Client: The site I'm interested in has a lone tyrosine, set in a loop just past a pair of glycines. It belongs to a DUF6877 family protein from Clostridium, and this may be only one domain of it.

The target sequence is: MNKQEKIIQIENIDDLINYSDRVPTVILQDVEKRIGDYLAMGGSYNDPYLKQQFRFINNYFKRYGITEK

My starting design, a 94-residue minibinder, is: SSSSSAESSFEKYKKYQKLRVEAYKKIAEGLKEEGIIPEAIFQTFEKKVDLAIEIIEKSESKGEIDPESEAYLEELADLLAEIEEIKEEQEKAQ

Co-folded model of the target and the binder:
């Protein structure tokens, strides 16, 4: 079990939803809309496009030192 | 058959939209527990969330985004963002 102060990383949609309260809603809204549009057009959960969206949030977490508590 | 068409993609989309709405509800519930919003405001938001879920479940898009569901989710997110802005203003006034 890893209880140390680790920077939060979003790796999938479940993570995105689980940590939504750690992201300013205006940022969350933008990322979620892009992901929703992509899925509606037939995109896959495992495509690089989704990882790019997660990376934007993960960079925010790293820049501001947001850790799991 | 329907391996990559609207049926499979549309079900993924609906599941994702329901997850978004439930996350918004949890965020609002946390704000209520922190004392940021009163219970009456949370209950109003909860009714809007319930309606959003009904709209999503009744969606029958034929391979395209359901604009009614998307617009309603955006309204919910806008309400949360407004509440968060008020919270930040109160913290600055401290």
């Amino acid at each position: 079990m890893n209880k140390q102060e680790k920077i939060i990383q979003i790796e999938n949609i479940d993570d995105l939803i689980n940590y939504s309260d750690r992201v300013p809603t205006v940022i969350l809204q933008d990322v979620e809309k892009r992901i929703g549009d992509y899925l509606a057009m037939g995109g896959s959960y495992n495509d690089p496009y989704l990882k790019q969206q997660f990376r934007f949030i993960n960079n925010y977490f790293k820049r501001y030192g947001i850790t799991e508590k | 058959s329907s391996s990559s068409s609207a049926e499979s993609s549309f079900e993924k989309y609906k599941k994702y939209q329901k997850l978004r709405v439930e996350a918004y509800k949890k965020i609002a519930e946390g704000l209520k527990e922190e004392g940021i919003i009163p219970e009456a405001i949370f209950q109003t938001f909860e009714k809007k969330v319930d309606l959003a879920i009904e709209i999503i479940e009744k969606s029958e898009s034929k391979g395209e985004i359901d604009p009614e569901s998307e617009a309603y989710l955006e309204e919910l997110a806008d309400l949360l963002a407004e509440i968060e802005e008020i919270k930040e203003e109160q913290e600055k006034a401290q």

Consultant: That tyrosine is the target's Y45. The rest of the site is mostly helical, mixing hydrophobic residues with charged and polar ones. The structures and effects I describe all come from prediction, with no binding measurements behind them. Your starting design has no reliably placed complex.

Client: Take Y13→F, in the binder's first helix. In the model, does it tighten or loosen the complex?

Consultant: It loosens the modelled complex. The substitution removes the ring's hydroxyl, but neither version docks convincingly, so I can't point to a lost contact.

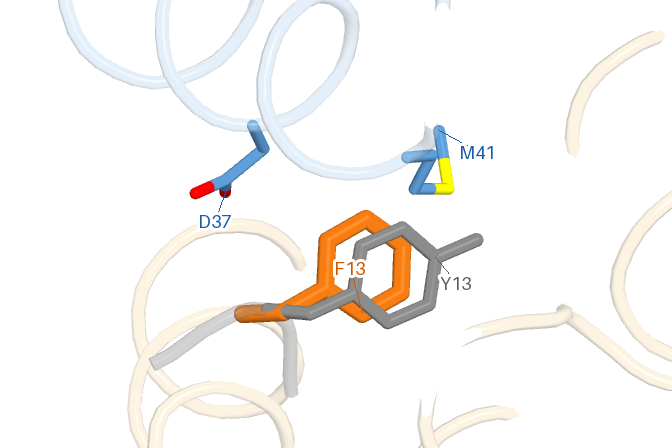
Y13→F near target D37 and M41, with the old binder laid onto the new pose, the old side chain in gray, the new one in orange and target residues in blue. These views use one predicted model apiece and draw its polar contacts as dashes; some don't hold up in repeat predictions, and the text doesn't count them.

Client: Say what K12→L, next door, does to the interaction.

Consultant: It is predicted to loosen it. A long, charged side chain becomes a branched hydrophobic one. With the placement still uncertain, the contacts offer no explanation.

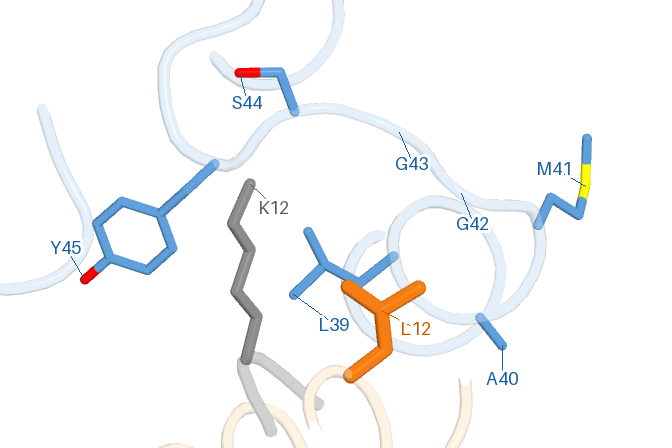
K12→L beside the target stretch from L39 to Y45.

Client: Quick check on R20→K, in the same helix: gain, loss or wash?

Consultant: A predicted loss. Lysine keeps the positive charge but has fewer ways to donate hydrogen bonds. Without a trustworthy pose I can't say whether that is the cause, and the starting design remains the current lead.

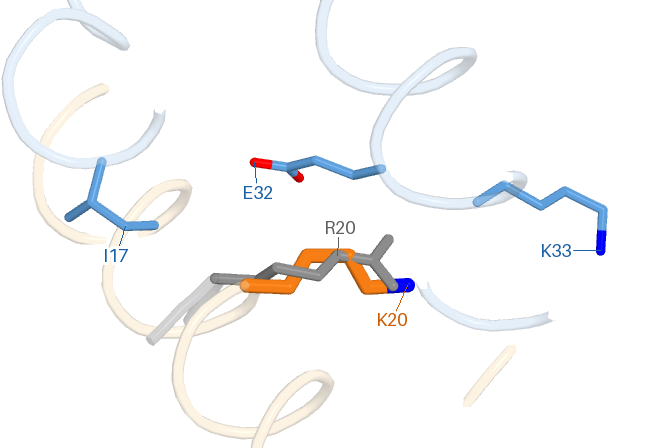
R20→K with target I17, E32 and K33.

Client: Is the A81→I variant, changed in the third helix, a stronger or weaker binder?

Consultant: Stronger, by prediction, and it becomes the current lead. Where the alanine design has no settled position, the isoleucine rests against target T25 and V26. Its larger hydrophobic side chain probably reaches a patch that a methyl group cannot cover.

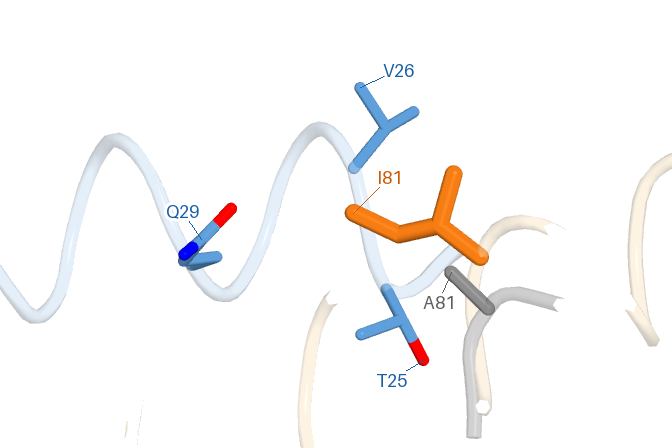
A81→I with target T25, V26 and Q29.

Client: What's the binding outcome of adding G30→K in the first helix?

Consultant: A large predicted improvement, so it joins I81 in the current lead. The glycine has no consistent contact, whereas the lysine lies along target D21 and hydrogen-bonds to its backbone. That seems to outweigh the nearby positive charge of target R22. Replacing glycine may also steady the helix.

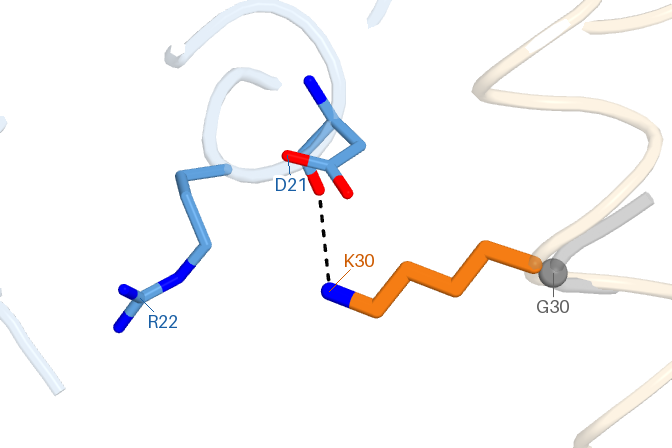
G30→K with target D21 and R22.

Client: On this new background, does Y13→F tighten or loosen the complex?

Consultant: It loosens the modelled complex sharply. The tyrosine sits against target G36 and A40, and phenylalanine keeps both and adds L39. Binder Y24 also reaches target L28, while binder K12 trades its hydrogen bond to the target's G43 backbone for one from its own backbone to Y45. That rearrangement may be costly, but the ring's own contacts don't explain the drop.

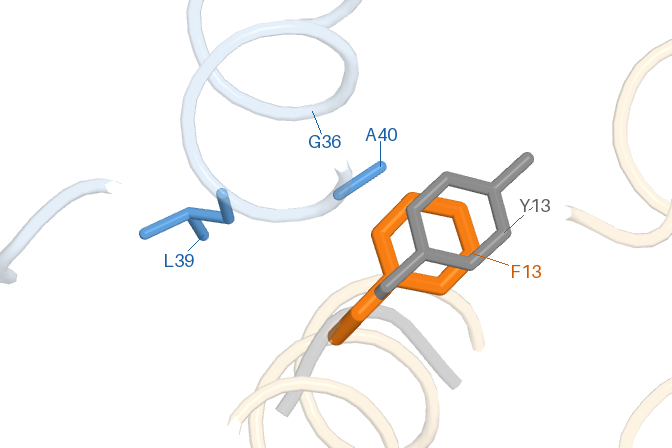
Y13→F with target G36, L39 and A40.

Client: What does I65→L, in a binder loop, do to the interaction?

Consultant: It is predicted to loosen it a great deal. Isoleucine leans on target D37, while leucine leaves D37 and only grazes A40. Binder E84 picks up contact with target T25, without making up the loss. The two side chains are isomers, so the position of the branch probably matters.

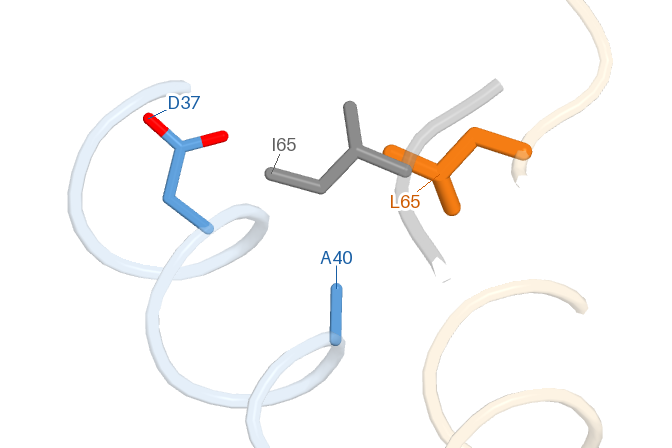
I65→L with target D37 and A40.

Client: And its neighbor, E64→N: gain, loss or wash?

Consultant: A wash in the model, so E64 stays. Both side chains just brush target A40, and binder E84 again gains contact with target T25. A residue so peripheral can apparently give up length and charge at little cost.

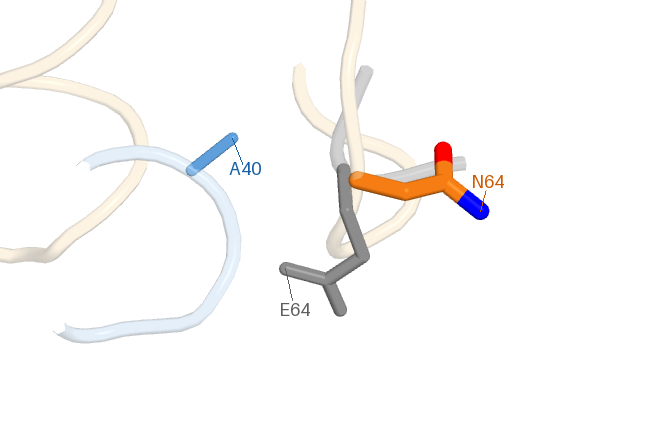
E64→N with target A40.

Client: Back in the first helix, is Y16→Q stronger or weaker than the current lead?

Consultant: Much weaker, as predicted. The tyrosine nestles among target I13, E32, I35, G36 and L39 and hydrogen-bonds to the E32 backbone. With glutamine, the binder no longer docks reliably. A flexible polar amide is probably a poor replacement for a broad ring in this largely hydrophobic pocket.

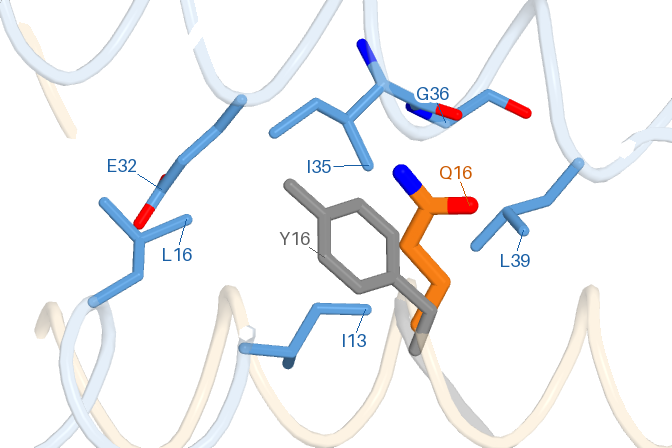
Y16→Q, with the variant laid onto the earlier design's pose, among target I13, L16, E32, I35, G36 and L39.

Client: What's the binding outcome of E70→D, in the third helix?

Consultant: No meaningful shift is predicted, and E70 stays. Glutamate skims target K33, while the shorter aspartate sits near the like-charged target D37. Binder E84 once more gains contact with target T25. Either acid seems acceptable here.

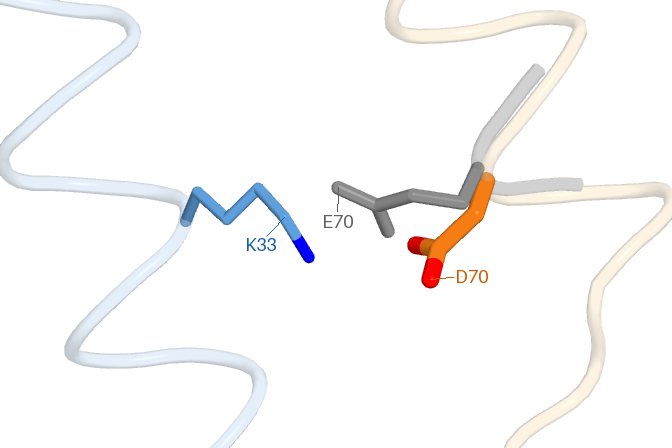
E70→D with target K33.

Client: Does K30→E tighten or loosen the complex?

Consultant: It loosens the modelled complex severely, and the pose becomes uncertain. The lysine's contact with target D21 and its backbone hydrogen bond can no longer be counted on. Glutamate cannot donate that bond and would bring negative charge toward D21, which may matter more than any attraction to target R22.

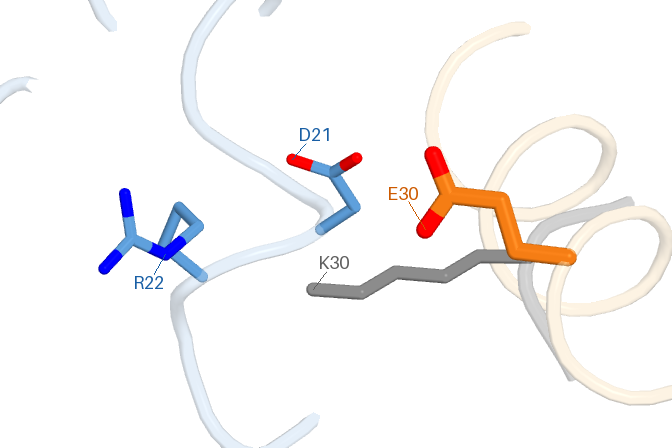
K30→E, with the variant laid onto the earlier design's pose, beside target D21 and R22.

Client: Say what E84→Q, in the third helix, does to the interaction.

Consultant: It loosens it greatly in the prediction. The glutamate hydrogen-bonds to both the backbone and side chain of target T25, and the glutamine variant has no dependable placement. The shapes are nearly identical, so I infer that the charged carboxylate, with both oxygens able to accept hydrogen bonds, is what suits T25.

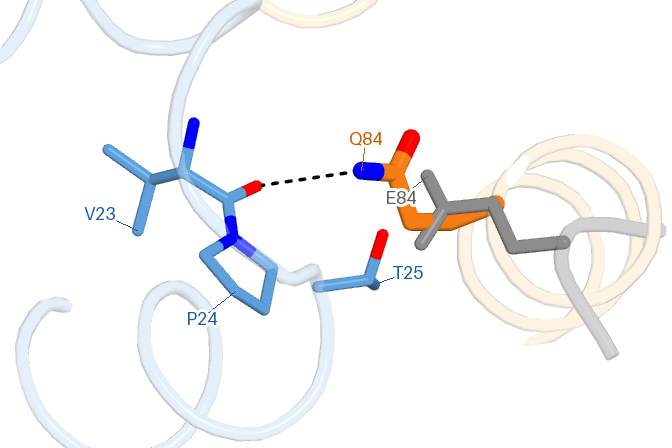
E84→Q with target V23, P24 and T25.

Client: Quick check on Y16→F: gain, loss or wash?

Consultant: A large predicted gain, and it is carried into the current lead. Phenylalanine gives up the hydrogen bond to the target's E32 backbone, but keeps I13, E32, I35, G36 and L39 and adds target L16. Elsewhere, binder E7 gains a hydrogen bond to target Y45, and binder Y24 meets target T25. Taken with the glutamine trial, this suggests that the pocket favors the ring and is better off without a buried hydroxyl.

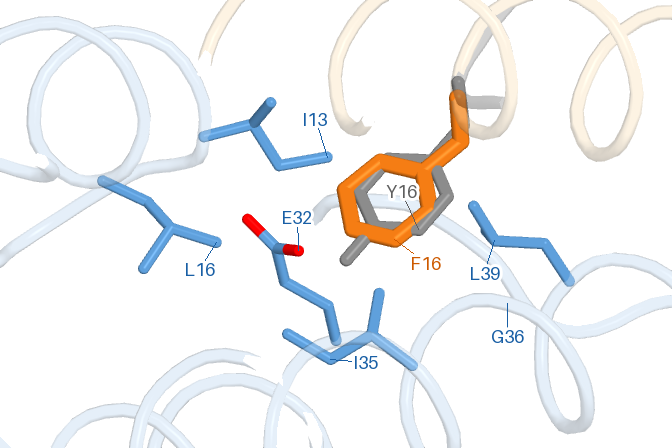
Y16→F among target I13, L16, E32, I35, G36 and L39.

Client: Is Y24→W, further along that helix, stronger or weaker than the current lead?

Consultant: Weaker in the model. Tryptophan keeps the hydrogen bond to target E32 but shifts from T25 to Q29. Binder S9 and I65 gain contact with target A40. Meanwhile, binder K26 loses its hydrogen bond to the target's N18 backbone, and binder K30 exchanges its packing and backbone bond at target D21 for a salt bridge. The bigger ring may nudge the helix out of position.

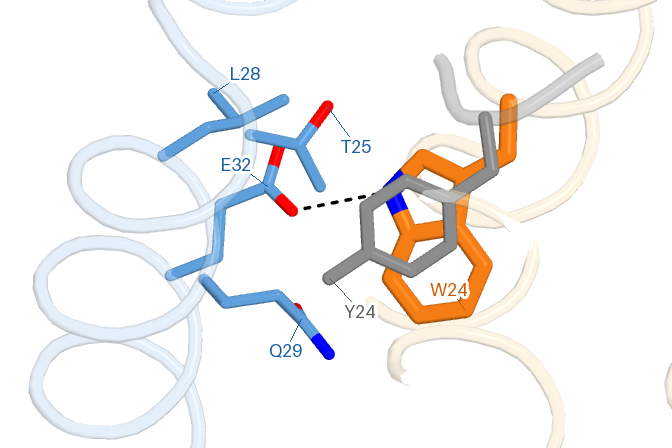
Y24→W with target T25, L28, Q29 and E32.

Client: What's the binding outcome of K12→A?

Consultant: A large predicted reduction. The lysine lies against target Y45 and hydrogen-bonds to the G43 backbone. Alanine still touches Y45 and bonds to it through its own backbone, but cannot make the G43 bond. Binder S9 and Y13 gain contacts with target L39, and binder F16 with target Y45. However, binder E7, Y24 and K26 lose their links to target Y45, T25 and N18, respectively. The lysine probably helps hold the whole helix in register.

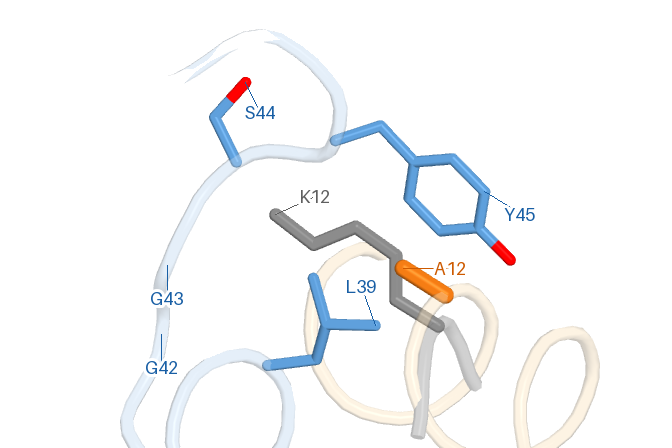
K12→A with target L39 and the loop from G42 to Y45.

Client: Does E88→A, in the third helix, tighten or loosen the complex?

Consultant: It loosens the modelled complex, though neither residue has lasting contact with the target. The one change in contacts is that binder Y24 moves from target T25 to L28. The effect may be indirect, and the contacts don't settle it.

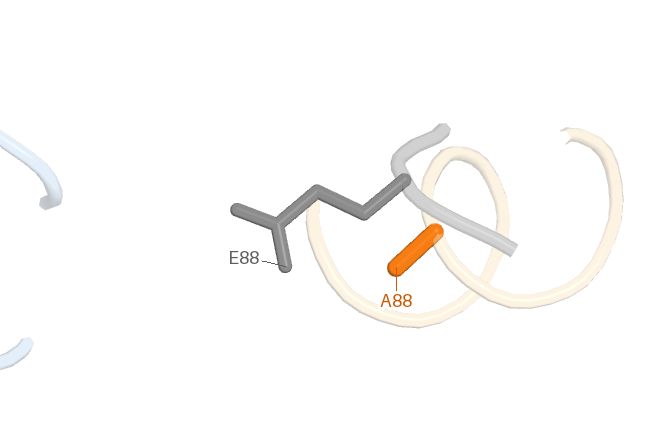
E88→A, with no target residue close enough to draw.

Client: What does I27→T, in the first helix, do to the interaction?

Consultant: Nothing notable; the predicted interaction holds and I27 stays. Isoleucine rests against target S20 and D21, while threonine touches those and T25 only lightly. This polar patch apparently doesn't demand close hydrophobic packing.

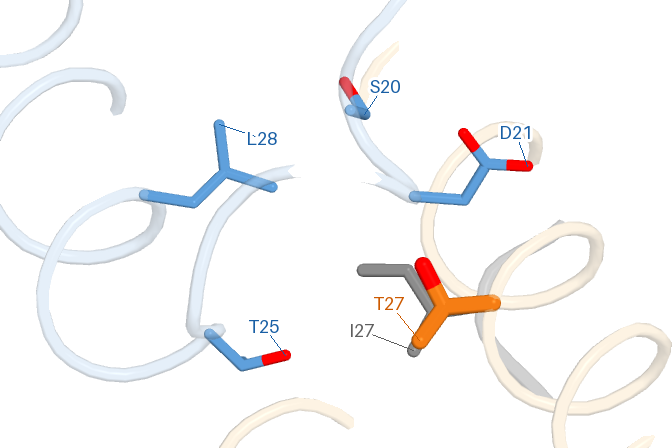
I27→T with target S20, D21, T25 and L28.

Client: E70→L: gain, loss or wash?

Consultant: A computed loss. In the current lead, the glutamate lies against target K33, though near the like-charged D37, and leucine makes no stable contact at all. Binder K30 swaps its backbone bond at target D21 for a salt bridge, and binder Y24 and K26 lose their links to target T25 and N18. Since aspartate is tolerated on the earlier background, an acid or at least a polar group seems preferred.

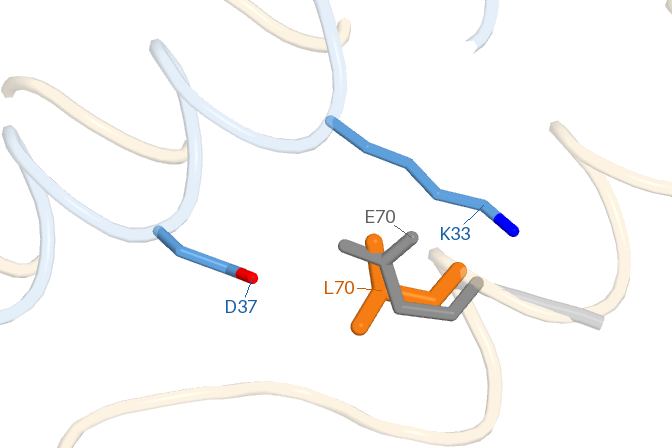
E70→L with target K33 and D37.

Client: Is F16→E stronger or weaker than the current lead?

Consultant: Predicted to be far weaker. Phenylalanine fills the pocket formed by target I13, L16, E32, I35, G36 and L39. Glutamate holds none of those contacts, and the binder takes a different pose. Burying a negative charge among hydrophobic side chains and beside target E32 is probably too costly.

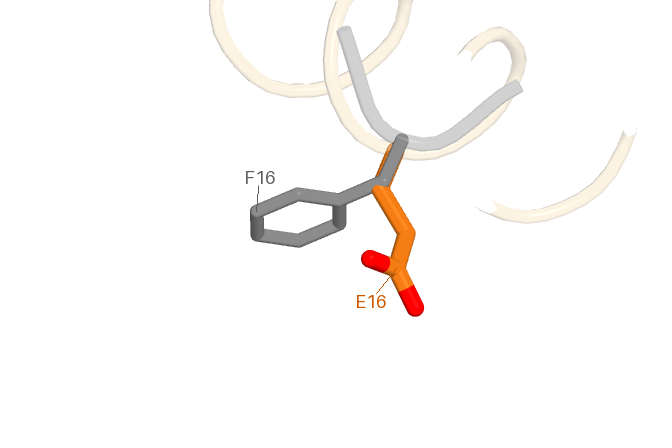
F16→E, with the old binder laid onto the new pose and no target residue close enough to draw.

Client: Which design comes out best overall?

Consultant: The one carrying A81→I + G30→K + Y16→F. It is predicted to bind far better than the start, with a confidently modelled interface.

Its sequence is: SSSSSAESSFEKYKKFQKLRVEAYKKIAEKLKEEGIIPEAIFQTFEKKVDLAIEIIEKSESKGEIDPESEAYLEELADLLIEIEEIKEEQEKAQ

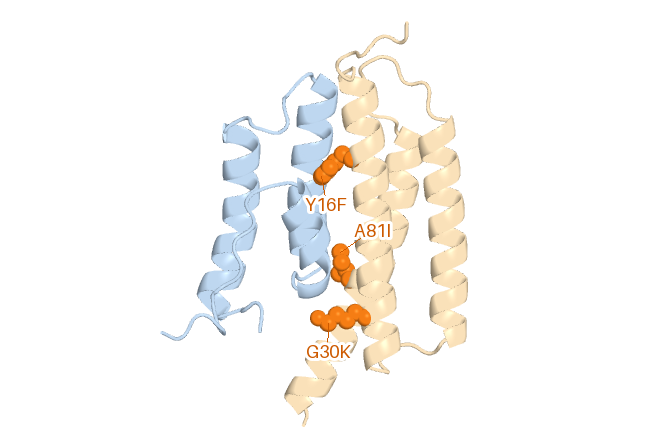
The whole final complex, with the target in pale blue, the binder in pale orange and the side chains that differ from the start as orange spheres.

Client: So what does this target want from a binder?

Consultant: The predictions favor hydrophobic anchors framed by well-placed hydrogen bonds. Binder position 16 does best with phenylalanine, filling the target pocket of I13, L16, I35 and L39. Position 81 prefers isoleucine to alanine against target T25 and V26, and position 84 favors glutamate, bonded to T25.

Along the first helix, the model favors lysines that reach target backbone, K12 to G43 and K30 to D21. It also prefers tyrosine at binder positions 13, over target G36 and A40, and 24, beside target T25 and E32. Binder R20 forms a salt bridge with that same E32, although its only substitution comes from a design without a reliable pose. Loop position 65 favors isoleucine against target D37, and position 70 an acid near target K33. Binder positions 27 and 64 each tolerate the alternative tried.

The predictions argue against a polar or charged side chain at 16, an acid at 30, a bulkier ring at 24, and replacing the lysine at 12 or the glutamates at 70 and 88 with nonpolar residues. They also warn against assuming that a conservative substitution is harmless, since Y13→F, I65→L and E84→Q each carry a large predicted cost.